Tuning a helical minibinder against Shewanella DsrE

The target was the sulfur reduction protein DsrE from Shewanella, or possibly one domain of it. Its binding site spanned two helical stretches and nearby loops, with a largely hydrophobic middle and charged residues around the rim.

Target sequence: MKQIAVIFRTAPHRNGKAREGLEFALLAANLDQQVSLIFLDEGIFNLLAAQQPELIGNKDYIASFKAVDFYDIEPVLVAEEALAKFSLTQADLLYPASVSNAASIQQHLQSVDEVLVF

Starting binder, 65 residues: SLKETIEFMERKYNRLSSKYKKLKKESDPKSEIDQAVLKILKDHLIIAAKAIKELKEEYEREQNQ

The two are predicted to dock like this:
């Protein structure tokens, strides 16, 4: 069983990367892989916009994000440094991600078999 | 091992199938978001079933050597 970390570094509306990353994560988790999600930098805005379709305007992205709860995708991590940079806390997030420091995120990334960035 | 991979994927399939059936029963047929989620789950169940079948056939070939 391979472990894959999927990192989101870009906001949800920039270039379709978040949608591509979510679609990959769901397909991988549906098969023989253990998937984790990590939100860094502007990627943390995916955790704000996922429940507000009028802000994004893309029901396929929203449906993909809602589908995450149906798979055994864990952990779901958000960088505390990114939250602090944009003056956000875990209470501002519309998806229950675990706030993690850089050392914990690095340790997790070193423990998985593959890392993909979107 | 191949047997362990099959068992792992079967457990995931059964859990996803149960969640799909529950959502289908409880969903709002007029909700475009609910219907889009159901389609994702259904398409993935079909994909997983095919993958499991192929792995089982490979496992049987290994047992017959």

Every structure and binding effect described here was computed, not measured. In the starting model, the binder's first helix ran from target M1 and D32 to target F70, Y71 and D72. Its second helix lay across target K59, A63, the same aromatic pair, and a patch made of L26, L27 and N30. Each design was built on the best one so far, called the reference, and compared with it. All swaps were in the binder.

1. Checked in silico, R15→K/K19→F looked like a large downgrade in predicted binding. In the reference, R15 formed a salt bridge with target D72, while K19 lay against target F70 and hydrogen-bonded to its backbone. The variant could not be placed reliably on the target. Phenylalanine cannot donate that hydrogen bond, which may have contributed, although the swaps were not tested separately.

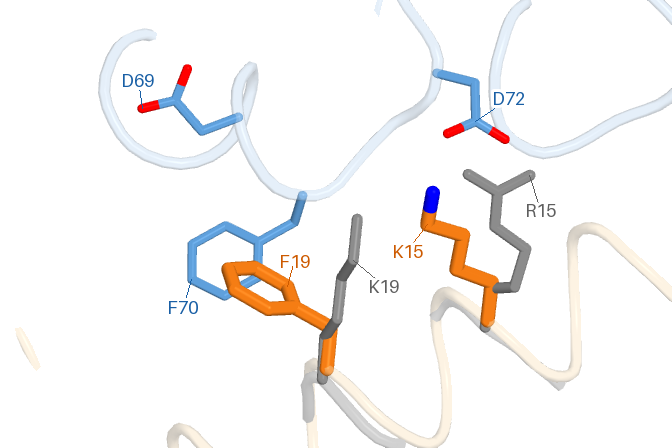
R15→K/K19→F laid onto the earlier pose near target D69, F70 and D72, with old side chains gray, new ones orange and target residues blue. Only one of the repeated predictions is pictured each time, with dashes for its possible hydrogen bonds; a bond that most other predictions lack is treated as absent in the text.

2. Engineered into the reference, R15→H/H44→W was predicted to loosen binding sharply, leaving no dependable binding mode. H44 had nestled against target L26, L27 and N30, with hydrogen bonds to N30 and Y71. Tryptophan may have been too large for that spot, and a mostly neutral histidine at 15 would be a poor salt-bridge partner for target D72.

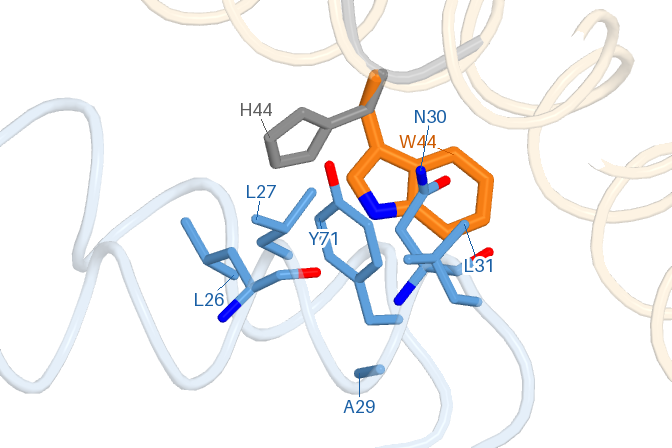
H44→W overlaid on the earlier pose, among target L26, L27, N30 and Y71.

3. In this binder, R15→K/L23→F boosted predicted binding. K15 kept the salt bridge to target D72 and also rested against that residue, while F23 took over the leucine's contact with target F70. Pairing two aromatic rings may have helped, but either swap could have supplied the gain. Both were carried forward, and the tolerance of K15 pointed to F19 as the likelier problem in design 1.

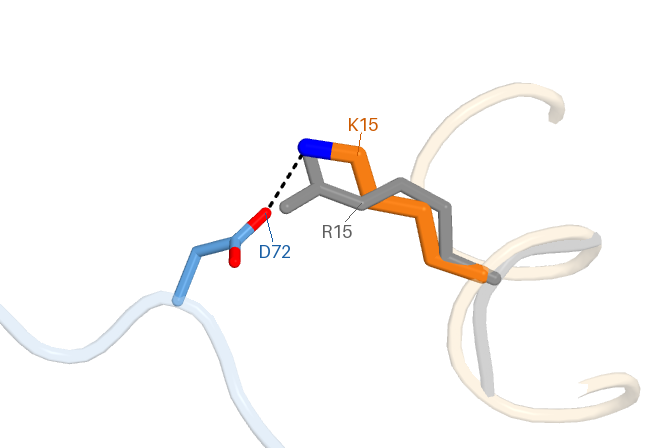
R15→K beside target D72.

4. All told, the L16→I/I40→L variant was predicted to bind more strongly. Binder position 16 went from touching target F70 and Y71 to touching only Y71. Position 40 traded target A63 for L26, S64 and A67, suggesting that leucine, which branches farther from the backbone, fitted better between the target's helices. Binder V37 also picked up target K66, and binder H44 regained target L27. This became the reference.

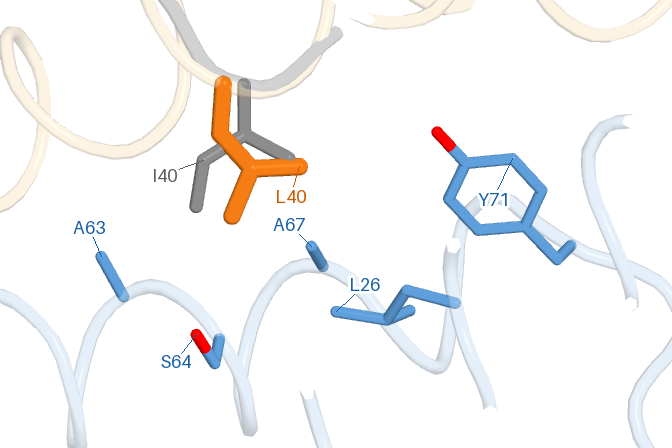
I40→L with target L26, A63, S64, A67 and Y71.

5. On computational checking, L41→Y/H44→F looked like a much poorer binder, with no trustworthy placement. L41 had sat against target F70 and Y71, where a tyrosine would need extra room and a partner for its hydroxyl. Phenylalanine at 44 kept a ring but could not reproduce the histidine's hydrogen bond to target Y71. Either change might have upset the fit.

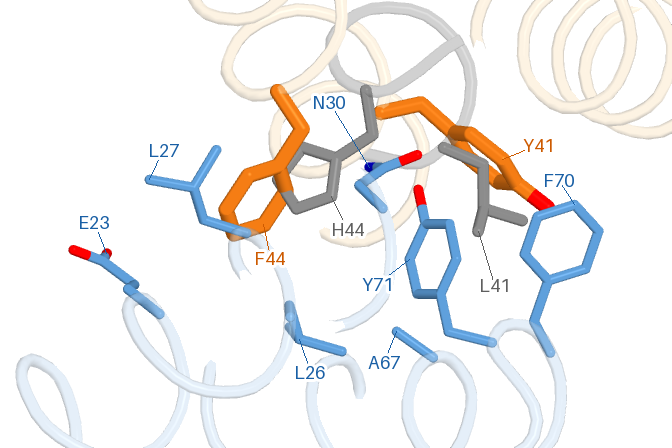
L41→Y/H44→F near target L26, L27, N30, F70 and Y71.

6. Built into the reference, K19→F/I33→M greatly weakened modelled binding. K19 had contacted target F70, and I33 had fitted against target K59, I62 and K66. The variant's position was too uncertain to read new contacts. This second setback with F19 added to the suspicion against it, though replacing a compact isoleucine with flexible methionine could also have cost something.

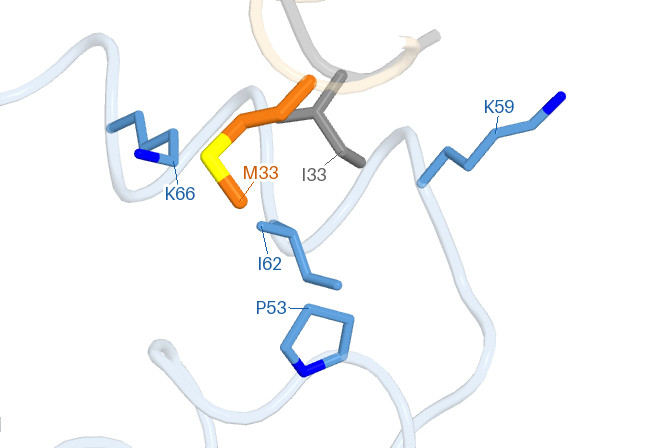
I33→M superimposed on the earlier pose, with target P53, K59, I62 and K66.

7. Here, I16→S/V37→K reduced predicted binding severely, and no convincing complex emerged. I16 had touched target Y71, while V37 had met target A63, K66 and F70. Serine removed most of one hydrophobic side chain, and lysine brought a positive charge to a mostly nonpolar spot near target K66. Both were plausible liabilities.

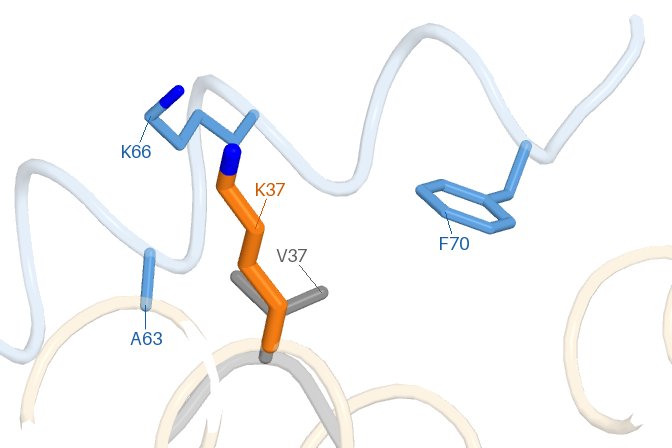
V37→K laid onto the earlier pose beside target A63, K66 and F70.

8. Overall, the I16→L/V37→Q variant was expected to bind far more weakly, and its docking was unresolved. Leucine at 16 had already been accommodated against target F70 and Y71 in the starting binder. Suspicion therefore fell on Q37, whose polar amide would have replaced valine's hydrophobic contact with target A63, K66 and F70.

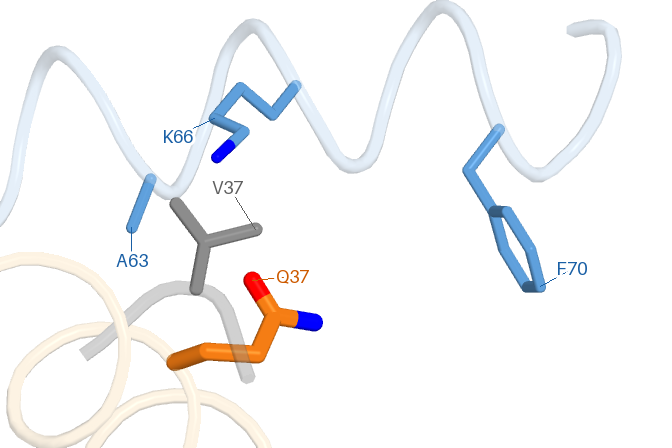
V37→Q with target A63, K66 and F70.

9. Evaluated in silico, T5→K/A48→I came out as a major downgrade. T5 had only grazed target D32, and A48 had only brushed target N30 and L31. No reliable complex was obtained, and losing such faint contacts did not explain the result. One possibility was that the space around position 48 could not hold a branched side chain.

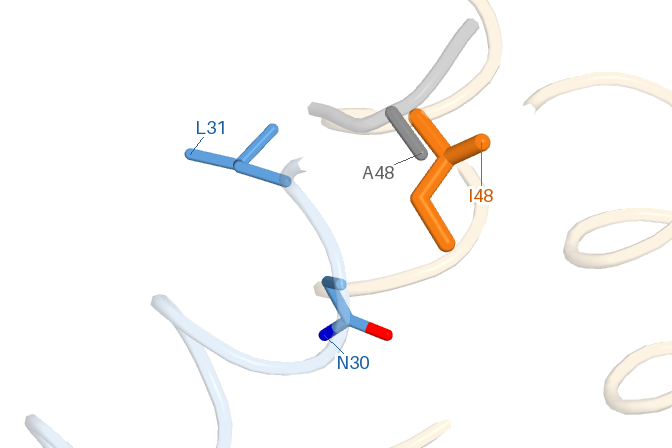
A48→I next to target N30 and L31.

10. Introduced into the reference, K19→M/L41→Y loosened predicted binding drastically and left the binder without a settled position. Both original residues had leaned on target F70, with L41 also reaching target Y71. Methionine kept roughly the lysine's length but dropped its charge. Tyrosine at 41 had now appeared in two poor designs, consistent with crowding at the target's aromatic pair.

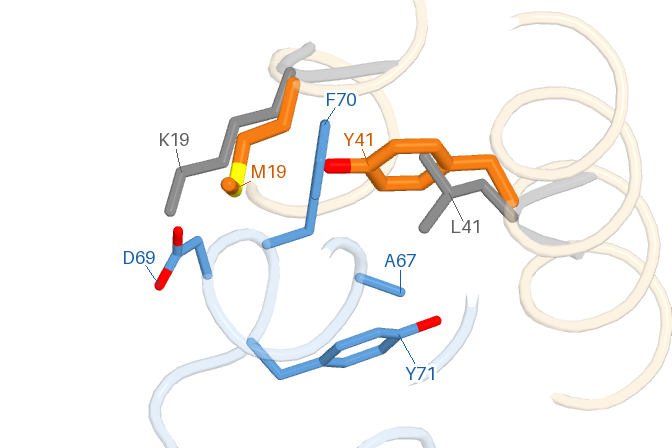
K19→M/L41→Y overlaid on the earlier pose, near target A67, D69, F70 and Y71.

11. In this binder, V37→L/L40→Q cut predicted binding by a wide margin. L37 kept the valine's partners and added target A67. Q40 hydrogen-bonded to target S64 but gave up the leucine's contacts with target L26 and A67. Elsewhere, binder K12 lost a hydrogen bond to the backbone of target L31, while binder K12 and H44 gained packing against target A29 and Y71, respectively. The new contacts may not have repaid the cost of moving a polar amide out of water, though the larger L37 could have shared the blame.

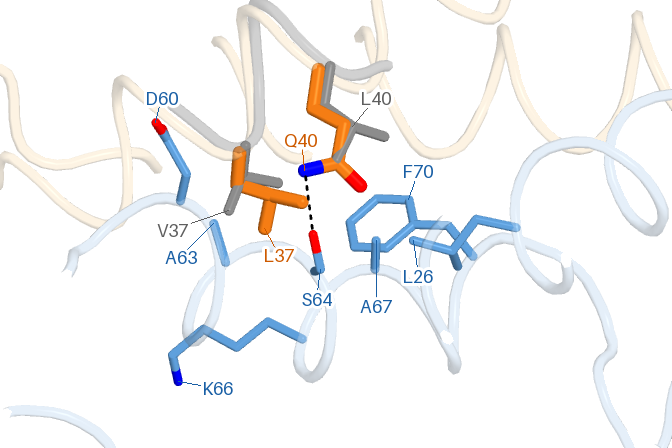
V37→L/L40→Q among target L26, A63, S64, K66, A67 and F70.

12. Taken together, L40→W/I47→V gave a variant predicted to bind much more weakly, with no credible bound arrangement. L40 had occupied the space by target L26, S64 and A67, which was probably too tight for tryptophan. Valine also shortened the side chain that had reached target L27 from position 47, so the cause remained ambiguous.

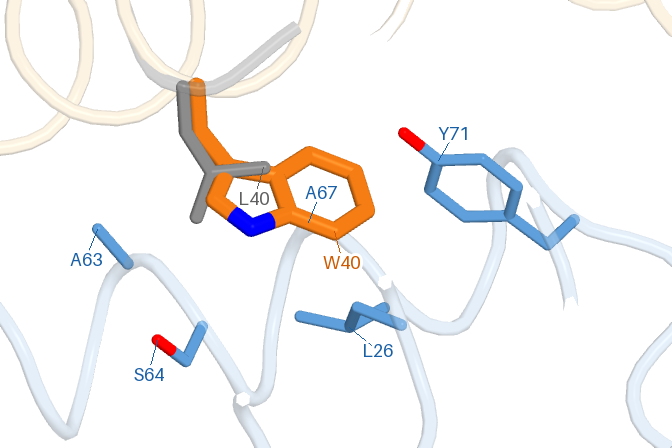
L40→W superimposed on the earlier pose, with target L26, A63, S64, A67 and Y71.

13. Checked computationally, F8→R/A36→K looked like an upgrade. F8 had lain against target M1 and D32, and arginine kept the first contact while turning the second into a salt bridge. A36 had hardly reached target A63, whereas lysine extended to target K59 and D60 and formed a salt bridge with D60. Binder I47 gained target L31, and binder K12 lost its hydrogen bond to that residue's backbone. Matching the acidic rim probably drove the gain, though neither swap was isolated. Both entered the reference.

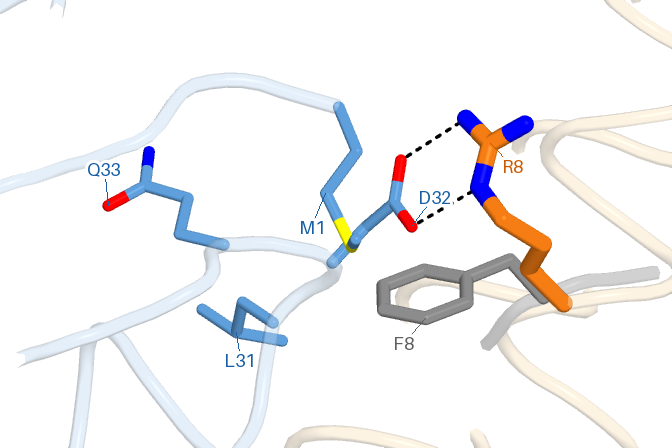
F8→R beside target M1, L31, D32 and Q33.

14. Engineered into this reference, L40→G/L41→Y was computed to loosen binding greatly, and the complex became uncertain. Glycine removed the side chain touching target S64 and A67, and it also tends to destabilize helices. Tyrosine again replaced the leucine facing target F70 and Y71, and had now fared badly alongside three different companion swaps.

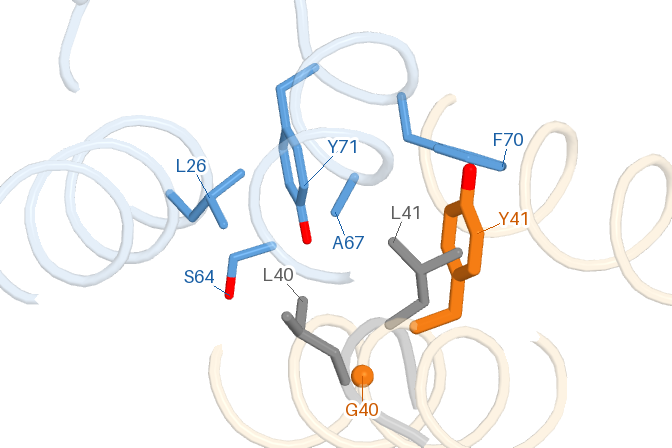
L40→G/L41→Y laid onto the earlier pose near target L26, S64, A67, F70 and Y71.

15. In this background, R8→H/L45→K strongly reduced predicted binding. H8 still touched target M1 but offered target D32 a hydrogen bond in place of the salt bridge. L45 had skimmed target N30, and K45 found no lasting partner. Binder T5 settled against target D32, while binder I47 lost target L31. The missing charge pair was a reasonable explanation, although an indirect effect of K45 could not be excluded.

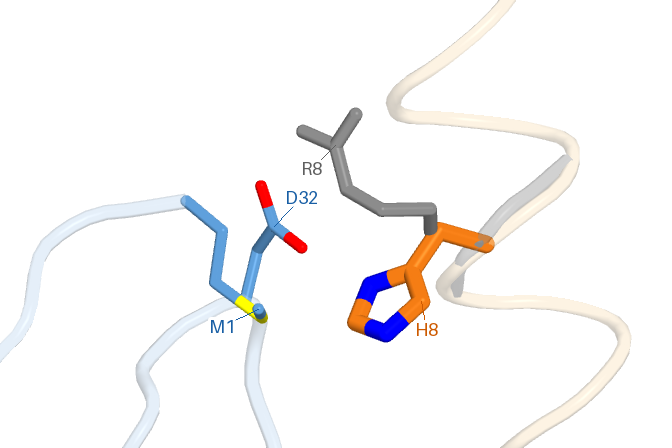
R8→H with target M1 and D32.

16. All told, the K19→R/R61→K variant was predicted to bind about as well as the reference. R19 retained contact with target F70, adding a hydrogen bond to its backbone and a salt bridge to target D72. Binder position 61 had no persistent target contact either way. The extra bonds brought no clear benefit, perhaps because binder K15 already paired with D72, and the swaps were not kept.

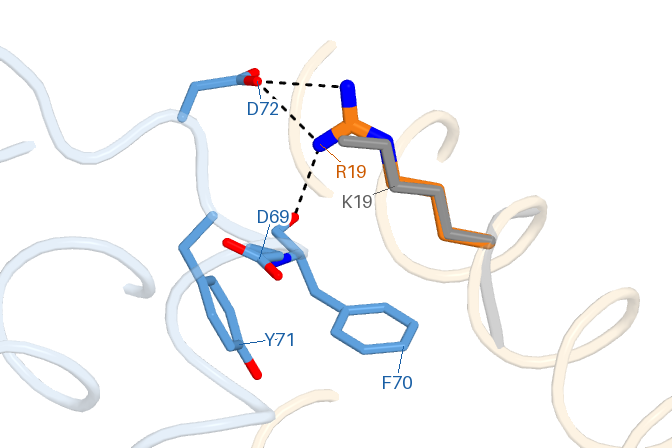
K19→R near target D69, F70, Y71 and D72.

17. Tested in silico, T5→N/I16→L looked like a wash. N5 lost the threonine's faint contact with target D32, and L16 reached target F70 as well as Y71. Other contacts shifted both ways: binder K12, for example, gained a salt bridge to target D32 but lost its hydrogen bond to the backbone of target A29. The reference stayed, and the result hinted that L40 had mattered more than I16 in design 4.

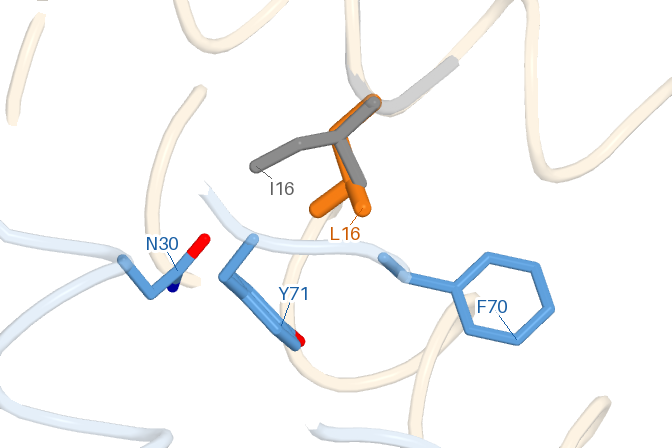
I16→L beside target N30, F70 and Y71.

18. Added to the reference, M9→L/V37→W weakened predicted binding substantially, with no well-defined complex. M9 had rested on target L31 and D32, and V37 on target A63 and F70. Tryptophan probably overfilled a space suited to valine, though leucine's shorter, branched shape at position 9 might also have hurt.

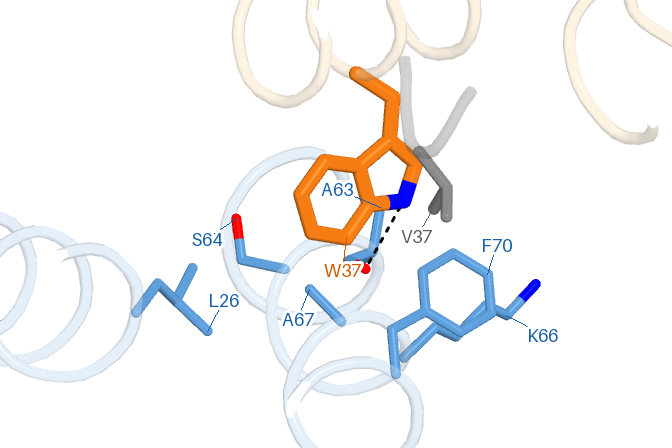
V37→W among target L26, A63, S64, K66, A67 and F70.

Design 13 was the best overall, with a confidently modelled interface and far better predicted binding than the start. It carried F8→R/R15→K/L16→I/L23→F/A36→K/I40→L.

Final binder: SLKETIERMERKYNKISSKYKKFKKESDPKSEIDQKVLKLLKDHLIIAAKAIKELKEEYEREQNQ

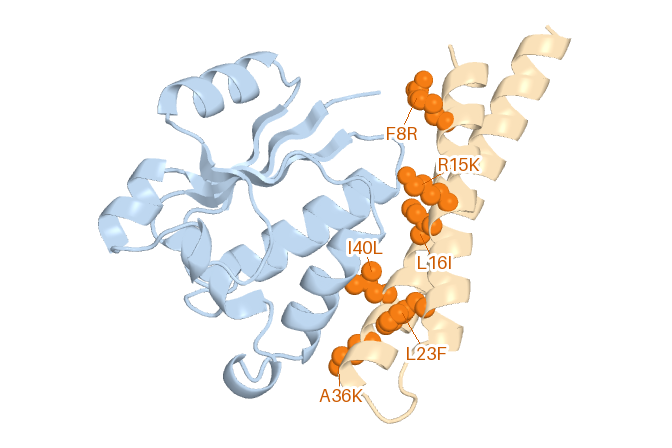
The final complex, with the target pale blue, the binder pale orange and side chains that differ from the start as orange spheres.

For this target, the predictions favored a hydrophobic center of modestly sized side chains. On the binder, that meant valine at 37 against target A63 and F70, leucine at 40 by target S64 and A67, and leucine at 41 against target F70 and Y71. Position 16 appeared to accept isoleucine or leucine, and binder M9, F23, I33 and I47 extended the nonpolar surface. Binder H44 supplied hydrogen bonds to target N30 and Y71, and binder K12, which was never varied, bonded to the target backbone at A29 and Q33.

Around the rim, the predictions favored complementary charges: binder R8 with target D32, binder K15 with target D72, and binder K36 with target D60, alongside the original pairing of binder E32 with target K59. Lysine or arginine suited position 19, although a second partner for target D72 brought no evident gain.

The predictions argued against polar or larger residues at 37, glycine, glutamine or tryptophan at 40, tyrosine at 41, phenylalanine or tryptophan at 44, and losing the positive charge at 8, 15 or 19. All of these warnings came from paired swaps, so they were firmest where the pattern recurred, at binder positions 19, 37, 40, 41 and 44.